Mutating a minibinder against a Roseburia DUF5082 domain-containing protein

Target sequence: MSKTKKSSSGSKGSSTTKKSTTSTAEINQVKQQLNTVKSSLQLESSSLAPMEGTLNTLKELKTRLETAIDTLRNQKDGIEDKYTLDSGWRGDLYNASISASSALKTEYGNVCTNLGYDLDALCDEITRRENEIYNKNEYIGKLQSSWNSLCNWLEKHTN

Starting binder sequence: DDDDDSAEIKEIVDIFIDDNEILQDSIELARSALDPRQAARIIKQLEKAIELVKKSLREILEEEEEDDDDDDDDEELIAEIESVLSS

In silico complex, binder last:
Amino acid sequence: MSKTKKSSSGSKGSSTTKKSTTSTAEINQVKQQLNTVKSSLQLESSSLAPMEGTLNTLKELKTRLETAIDTLRNQKDGIEDKYTLDSGWRGDLYNASISASSALKTEYGNVCTNLGYDLDALCDEITRRENEIYNKNEYIGKLQSSWNSLCNWLEKHTN
Amino acid sequence: DDDDDSAEIKEIVDIFIDDNEILQDSIELARSALDPRQAARIIKQLEKAIELVKKSLREILEEEEEDDDDDDDDEELIAEIESVLSS
């Protein structure tokens, strides 16, 4: 059990002071700022890992879409080879085979074109999220600097 | 020599079947992305691509069923195509 003693008989002899250092109000204001910065650091830092995970998933999807487009182009070429093998005659049978192949190639072409638009949109979303992560890391760095400055100020002014 | 055309068609069909699986995996990845609305356009196009693959496989299947001089390899190929079309 620690023993404590209060000395209540202090008297104030100072009449004028320009040496006013740090008031209790200033110390409390800095402590409030520290709490605010701490809360902001926790919030911003806790969101980075999910953001990076989502970005990596989008990059994997981008690779999958690129593969899908190449896949569909290869299938379109395979359809052409199939109709070429089947058309042993020239004339009406050959012309009918060419028409069917052309219609199917057009359908593949349309899907490839639309996936290309989706891929472009996905690349823009990836860039947007990369910029968000970059900006969040910059802001976290500023919060860390503020934290350090406030802690240093508090150490100097409170013993 | 007479097996080369059958082997080429079988290779094309195997590519279509493997690519159908890749497209379905891509849908699952897109669905696991953030928001169903963000993924919806991509999924719609991938579903259209899957339907085109199934249409191509169905045309191959119809041609093989009309030709009765095929061997046992064609029976396995037809079964694979029918499995994909049923999914």

All structures and binding outcomes here are computed predictions, and none is measured.

Step 1. L46R is predicted to bind worse than the starting binder, which remains the working design. Binder L46, on helix 2, rests against target L65 and L115, whereas the arginine variant has no reliable pose. A charge between two leucines is probably costly to bury.

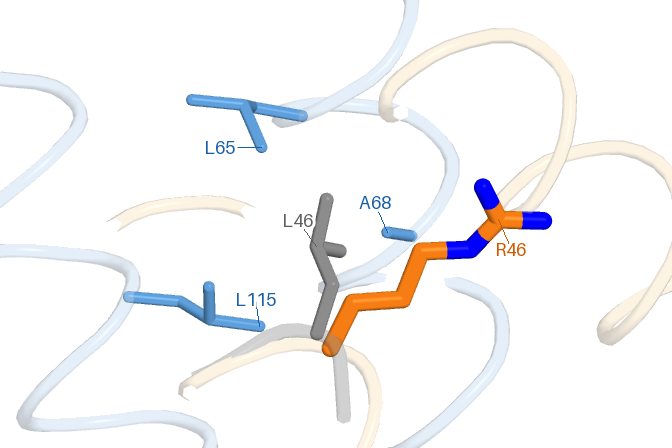
L46R laid onto the earlier pose near target L65, A68 and L115, with the old side chain gray, the new one orange and target residues blue. In every panel, a dashed line is a polar contact in that particular model; the description keeps to bonds found in a majority of the models.

Step 2. The S26E/L46W variant is judged about equivalent in predicted binding and is not kept. The binder adopts a different pose. Its S26, on helix 1, grazes target L61 and R64, while E26 meets A68 and L72. Binder W46 keeps target L115 and exchanges L65 for L72 and V111, suggesting that a larger hydrophobic residue can be accommodated with rearrangement.

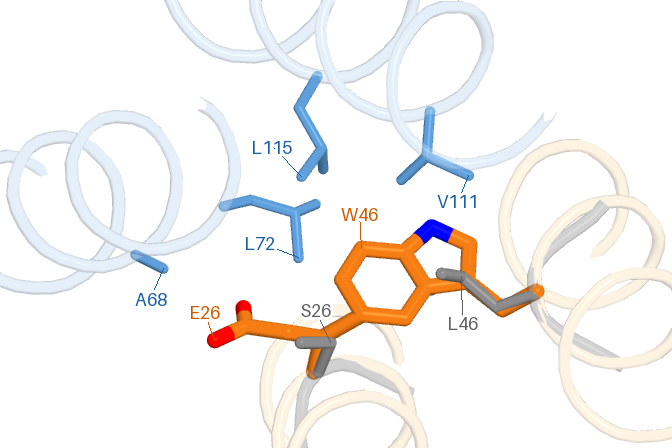
S26E/L46W near target A68, L72, V111 and L115, with the old binder laid onto the new pose.

Step 3. For predicted binding, A30V/K48E is detrimental. Binder A30 sits against target L61, and binder K48 only brushes target V111. The variant cannot be placed confidently. Branched valine may crowd L61, but the charge reversal could also contribute.

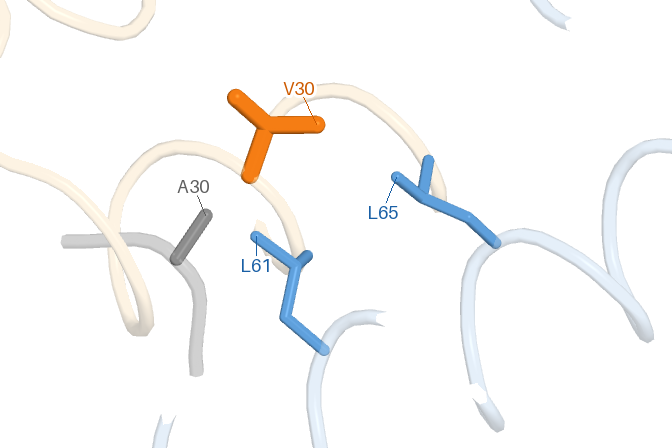
A30V beside target L61 and L65.

Step 4. For L23D, the computed verdict is unfavorable. Binder L23, on helix 1, covers target A68, and with aspartate the pose becomes uncertain. A carboxylate is likely a poor partner for that nonpolar methyl group.

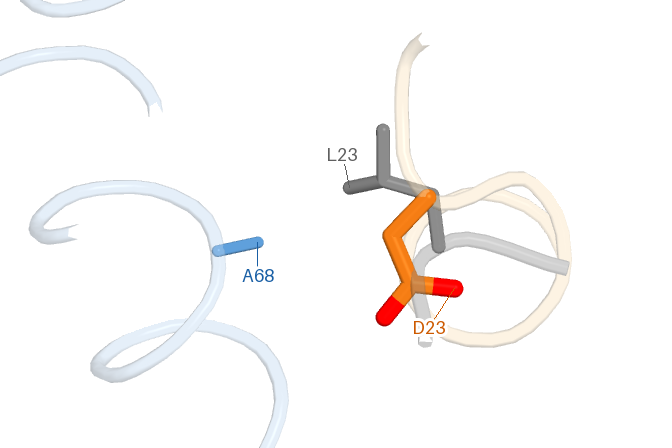
L23D beside target A68.

Step 5. With D19Q/L46R, the binder is predicted to underperform the working design. Binder D19 touches target T71 and hydrogen bonds to Q75, but no dependable pose shows what glutamine does. L46R is harmful alone, so this says little about D19Q.

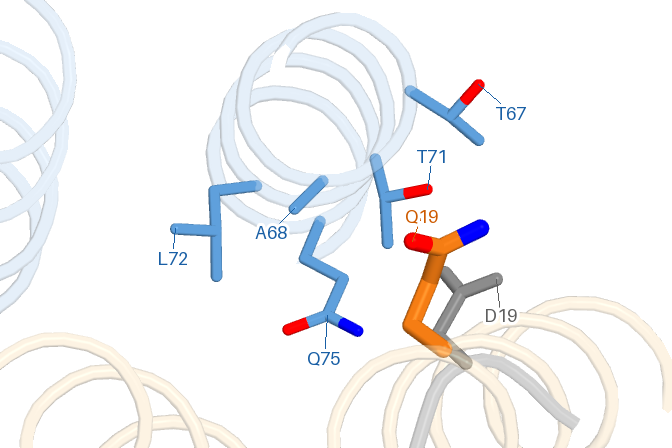
D19Q laid onto the earlier pose near target T71, L72 and Q75.

Step 6. The prediction places A30D below the working design, with no settled pose. Aspartate replaces a small hydrophobic contact against target L61, and its charge, its size or both may be the problem.

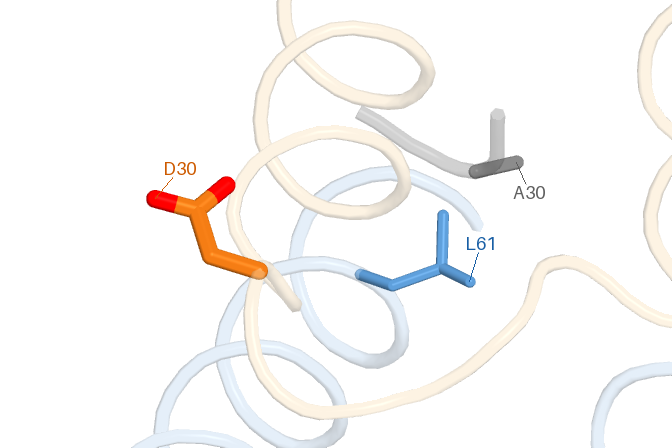
A30D laid onto the earlier pose beside target L61.

Step 7. The S56E variant is predicted to bind far better and becomes the working design. Binder S56, on helix 2, hydrogen bonds to target Y108. Glutamate keeps that bond, lies against target L104 and forms a salt bridge with K82, so its reach and charge plausibly explain the gain. On helix 1, binder I22 gains target T67 and A68, and binder D25 pairs with target R64. Binder L52, K55 and I60 lose their packing with target V111, L104 and K82, respectively.

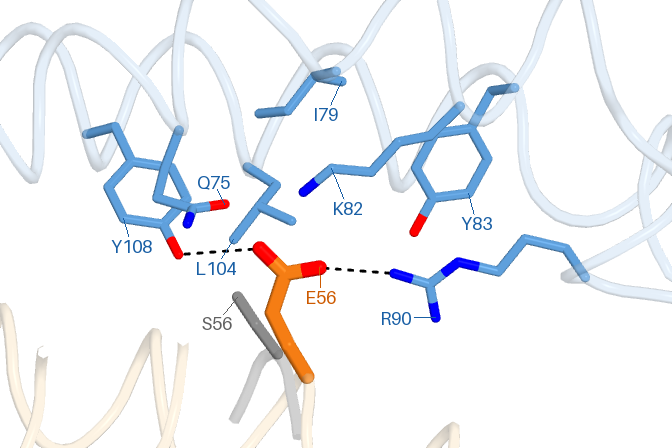
S56E among target K82, Y83, L104 and Y108.

Step 8. In modelled binding, A30L/V53T is strongly detrimental. No trustworthy pose emerges. Leucine adds bulk where binder A30 meets target L61, and threonine adds polarity where binder V53 skims target Y108. Crowding at position 30 would fit the earlier steps, though neither mutation is isolated.

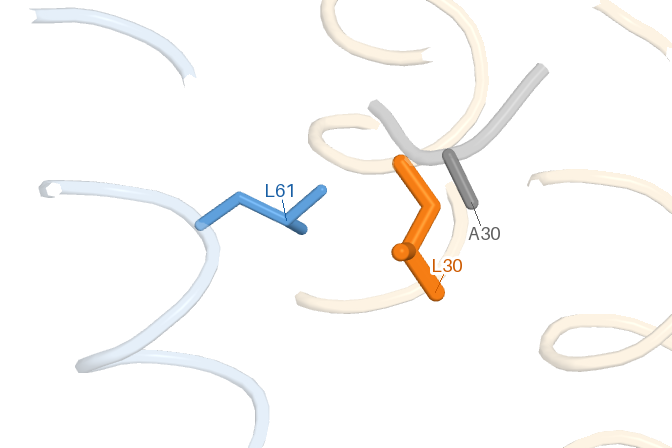
A30L beside target L61.

Step 9. For A30I/E56S/E63M, the predicted verdict is strongly unfavorable, and the pose is unresolved. The variant enlarges the residue facing target L61 and undoes the helpful glutamate at binder position 56, both plausible causes. It also replaces binder E63, which touches target R90 and hydrogen bonds to the G91 backbone.

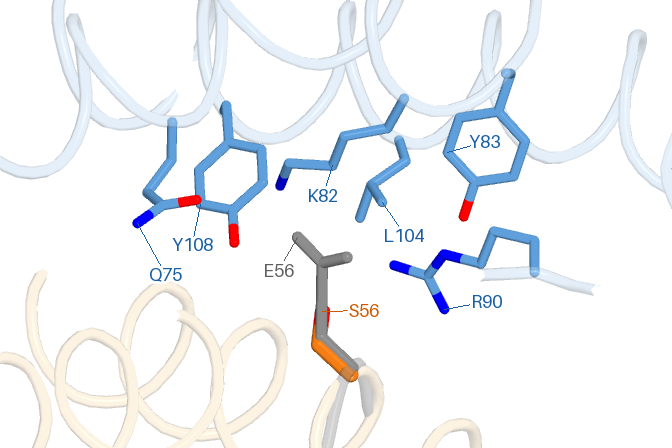
E56S laid onto the earlier pose near target K82, L104 and Y108.

Step 10. With D19W/E56A/I60V, predicted binding falls far short of the working design. The pose shifts. Binder W19 trades the hydrogen bond to target Q75 for one to the A68 backbone and lies against A68, T71, L72 and Y108. Binder A56 loses target K82, L104 and Y108, and binder V60 loses target W89. Binder A33 and L34 gain target L58, but the new contacts apparently cannot offset the loosening of helix 2.

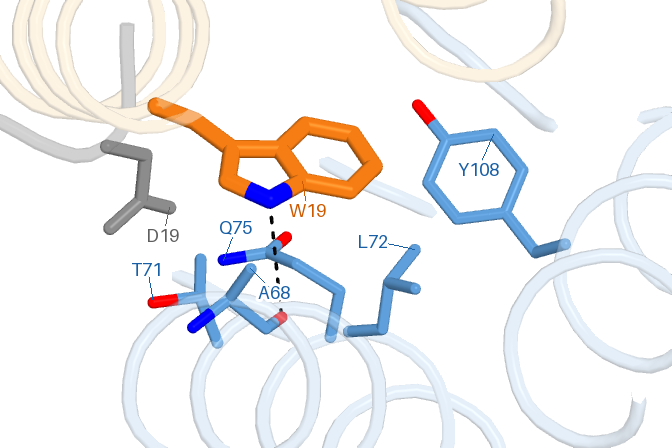
D19W among target A68, T71, L72, Q75 and Y108.

Step 11. S32K ranks below the working design in predicted binding. Neither serine nor lysine at this helix 1 position holds a lasting contact with the target. The distant binder E63 loses its packing against target R90, but the contacts do not explain the result.

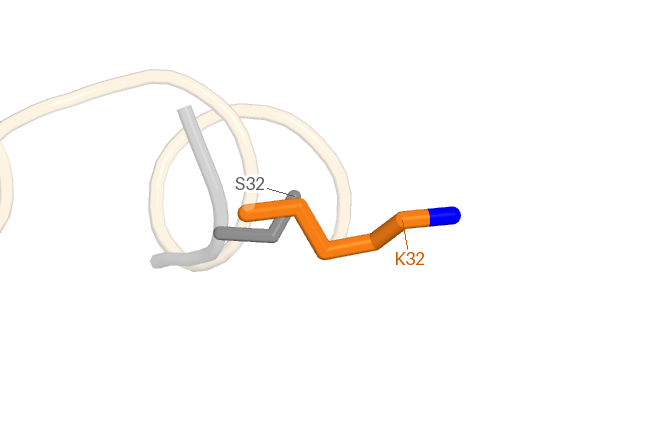
S32K, with no target residue near enough to draw.

Step 12. The L29N/V53A variant is predicted to bind far worse. Binder L29 lies across target E60, L61 and R64, while binder V53 only grazes target Y108. The variant has no reliable placement. Shorter, polar asparagine probably covers L61 poorly, although V53A may share the blame.

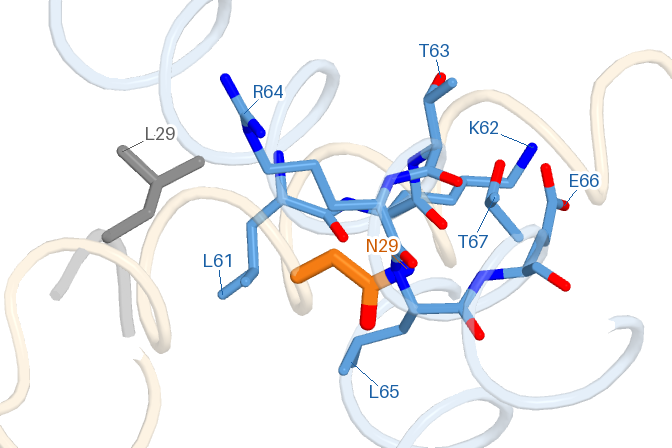
L29N laid onto the earlier pose near target L61, R64 and L65.

Step 13. As far as predicted binding goes, E59M/E63M is beneficial, and both mutations are carried forward. On helix 2, binder M59 replaces a hydrogen bond to target Y83 with packing against Y83, S97 and A100. Binder M63 leaves target R90 and G91 for W89 and L93. Flexible, nonpolar side chains seem to suit this partly aromatic patch, though the credit belongs to the pair. Binder I12 also gains target K82, while binder D25 loses its salt bridge to target R64.

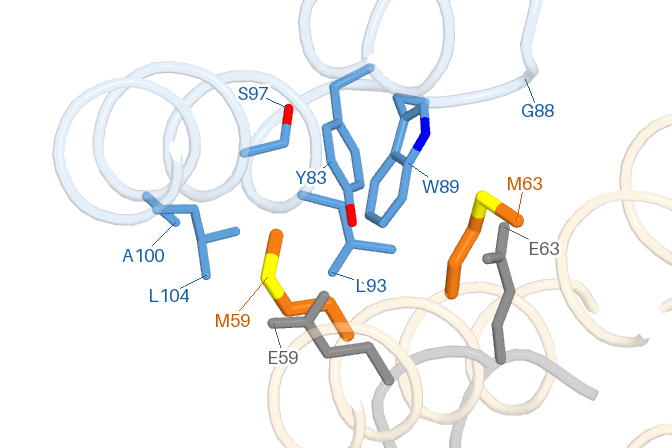
E59M/E63M near target Y83, W89, L93, S97 and A100.

Step 14. The computed verdict on D5E/I12V/L46D is strongly unfavorable, with no credible pose. In the working design, binder D5 has no stable target contact and I12 touches target K82. Placing aspartate between target L65 and L115 is the likeliest cause, by analogy with L46R, but it is not tested alone.

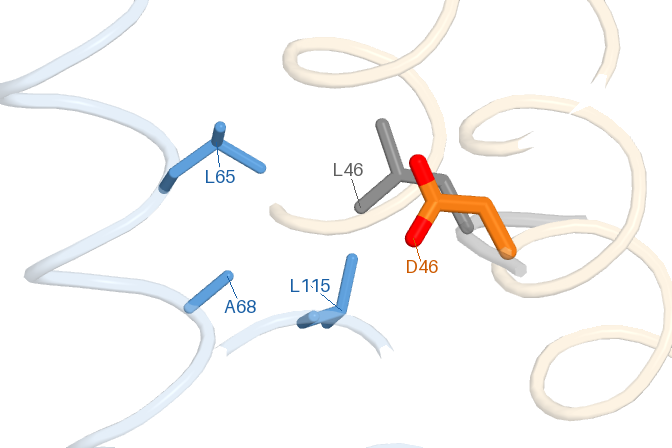
L46D beside target L65, A68 and L115.

Step 15. With D19L/S26A/Q45H, the binder is expected to outbind the working design, and all three mutations are kept. Binder L19 gives up the hydrogen bond to target Q75 and nestles against A68, T71 and L72, a largely nonpolar surface suited to leucine. Binder A26, like the serine, makes only glancing contact. Binder H45 keeps target N114, leaves L115 and hydrogen bonds to D118. Elsewhere, binder D25 regains target R64, and binder A30 loses target L61. The individual contributions cannot be separated.

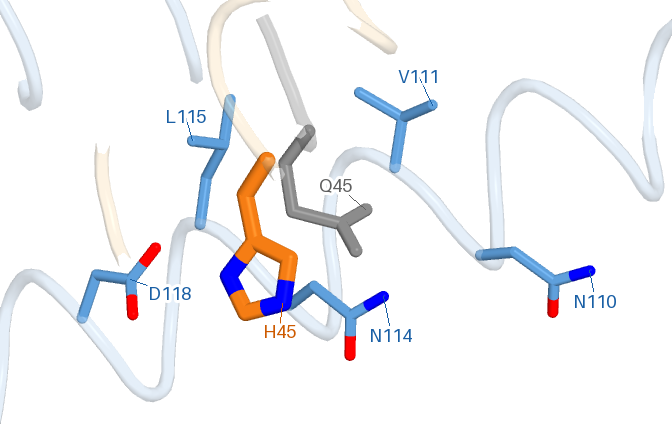
Q45H near target N114, L115 and D118.

Step 16. The prediction puts A26W/K48Y/E56I far below the working design. In a shifted pose, binder W26 reaches target L61, D118 and L122, and binder Y48 meets target N114, where the old residues hardly touch the target. Binder I56 lies against target L104, E107, Y108 and V111 but cannot keep the hydrogen bond to Y108. That loss, or displacement by the bulky rings, may outweigh the added packing.

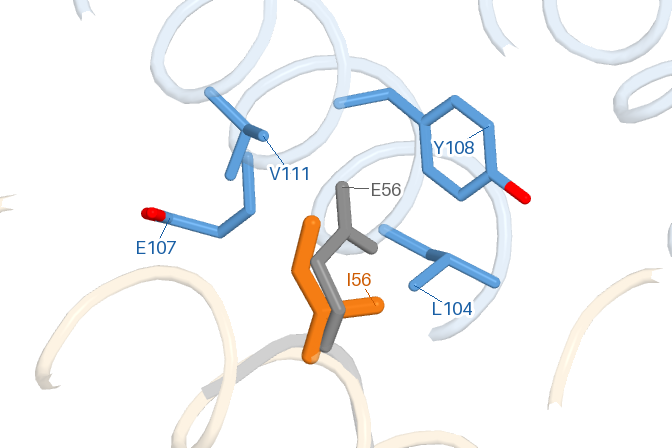
E56I near target L104, E107, Y108 and V111, with the old binder laid onto the new pose.

The best design carries D19L/S26A/Q45H/S56E/E59M/E63M. It is predicted to bind far better than the start, with a confidently modelled interface.

Final binder sequence: DDDDDSAEIKEIVDIFIDLNEILQDAIELARSALDPRQAARIIKHLEKAIELVKKELRMILEMEEEDDDDDDDDEELIAEIESVLSS

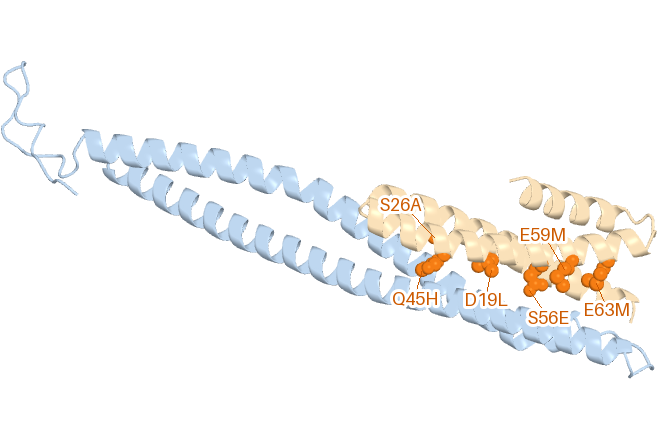
The final complex, with the target pale blue, the binder pale orange and the side chains that differ from the start as orange spheres.

The predictions favor a hydrophobic strip along the target's helices. Binder L19 covers target A68, T71 and L72, binder L29 and I42 meet target L61, and binder L46 rests on target L115. Binder I15, F16, I22, A33, L34 and L52 extend the packing. Methionines at binder positions 59 and 63 are favored as a pair, although their contacts are not among those seen in the final interface.

The predictions also favor specific polar partners, most clearly glutamate at binder position 56. Its hydrogen bond to target Y108 persists in the final design, while its salt bridge to K82 does not. Binder D25, H45 and K55 pair with target R64, D118 and E107, respectively.

The predictions disfavor aspartate at binder positions 23 and 30, charge at 46 and, for unclear reasons, lysine at 32. Combined mutations further suggest keeping position 30 small, 29 hydrophobic and 56 as glutamate. Extra packing from bulky aromatics brings no predicted gain in these variants, each of which also moves the binder from its pose.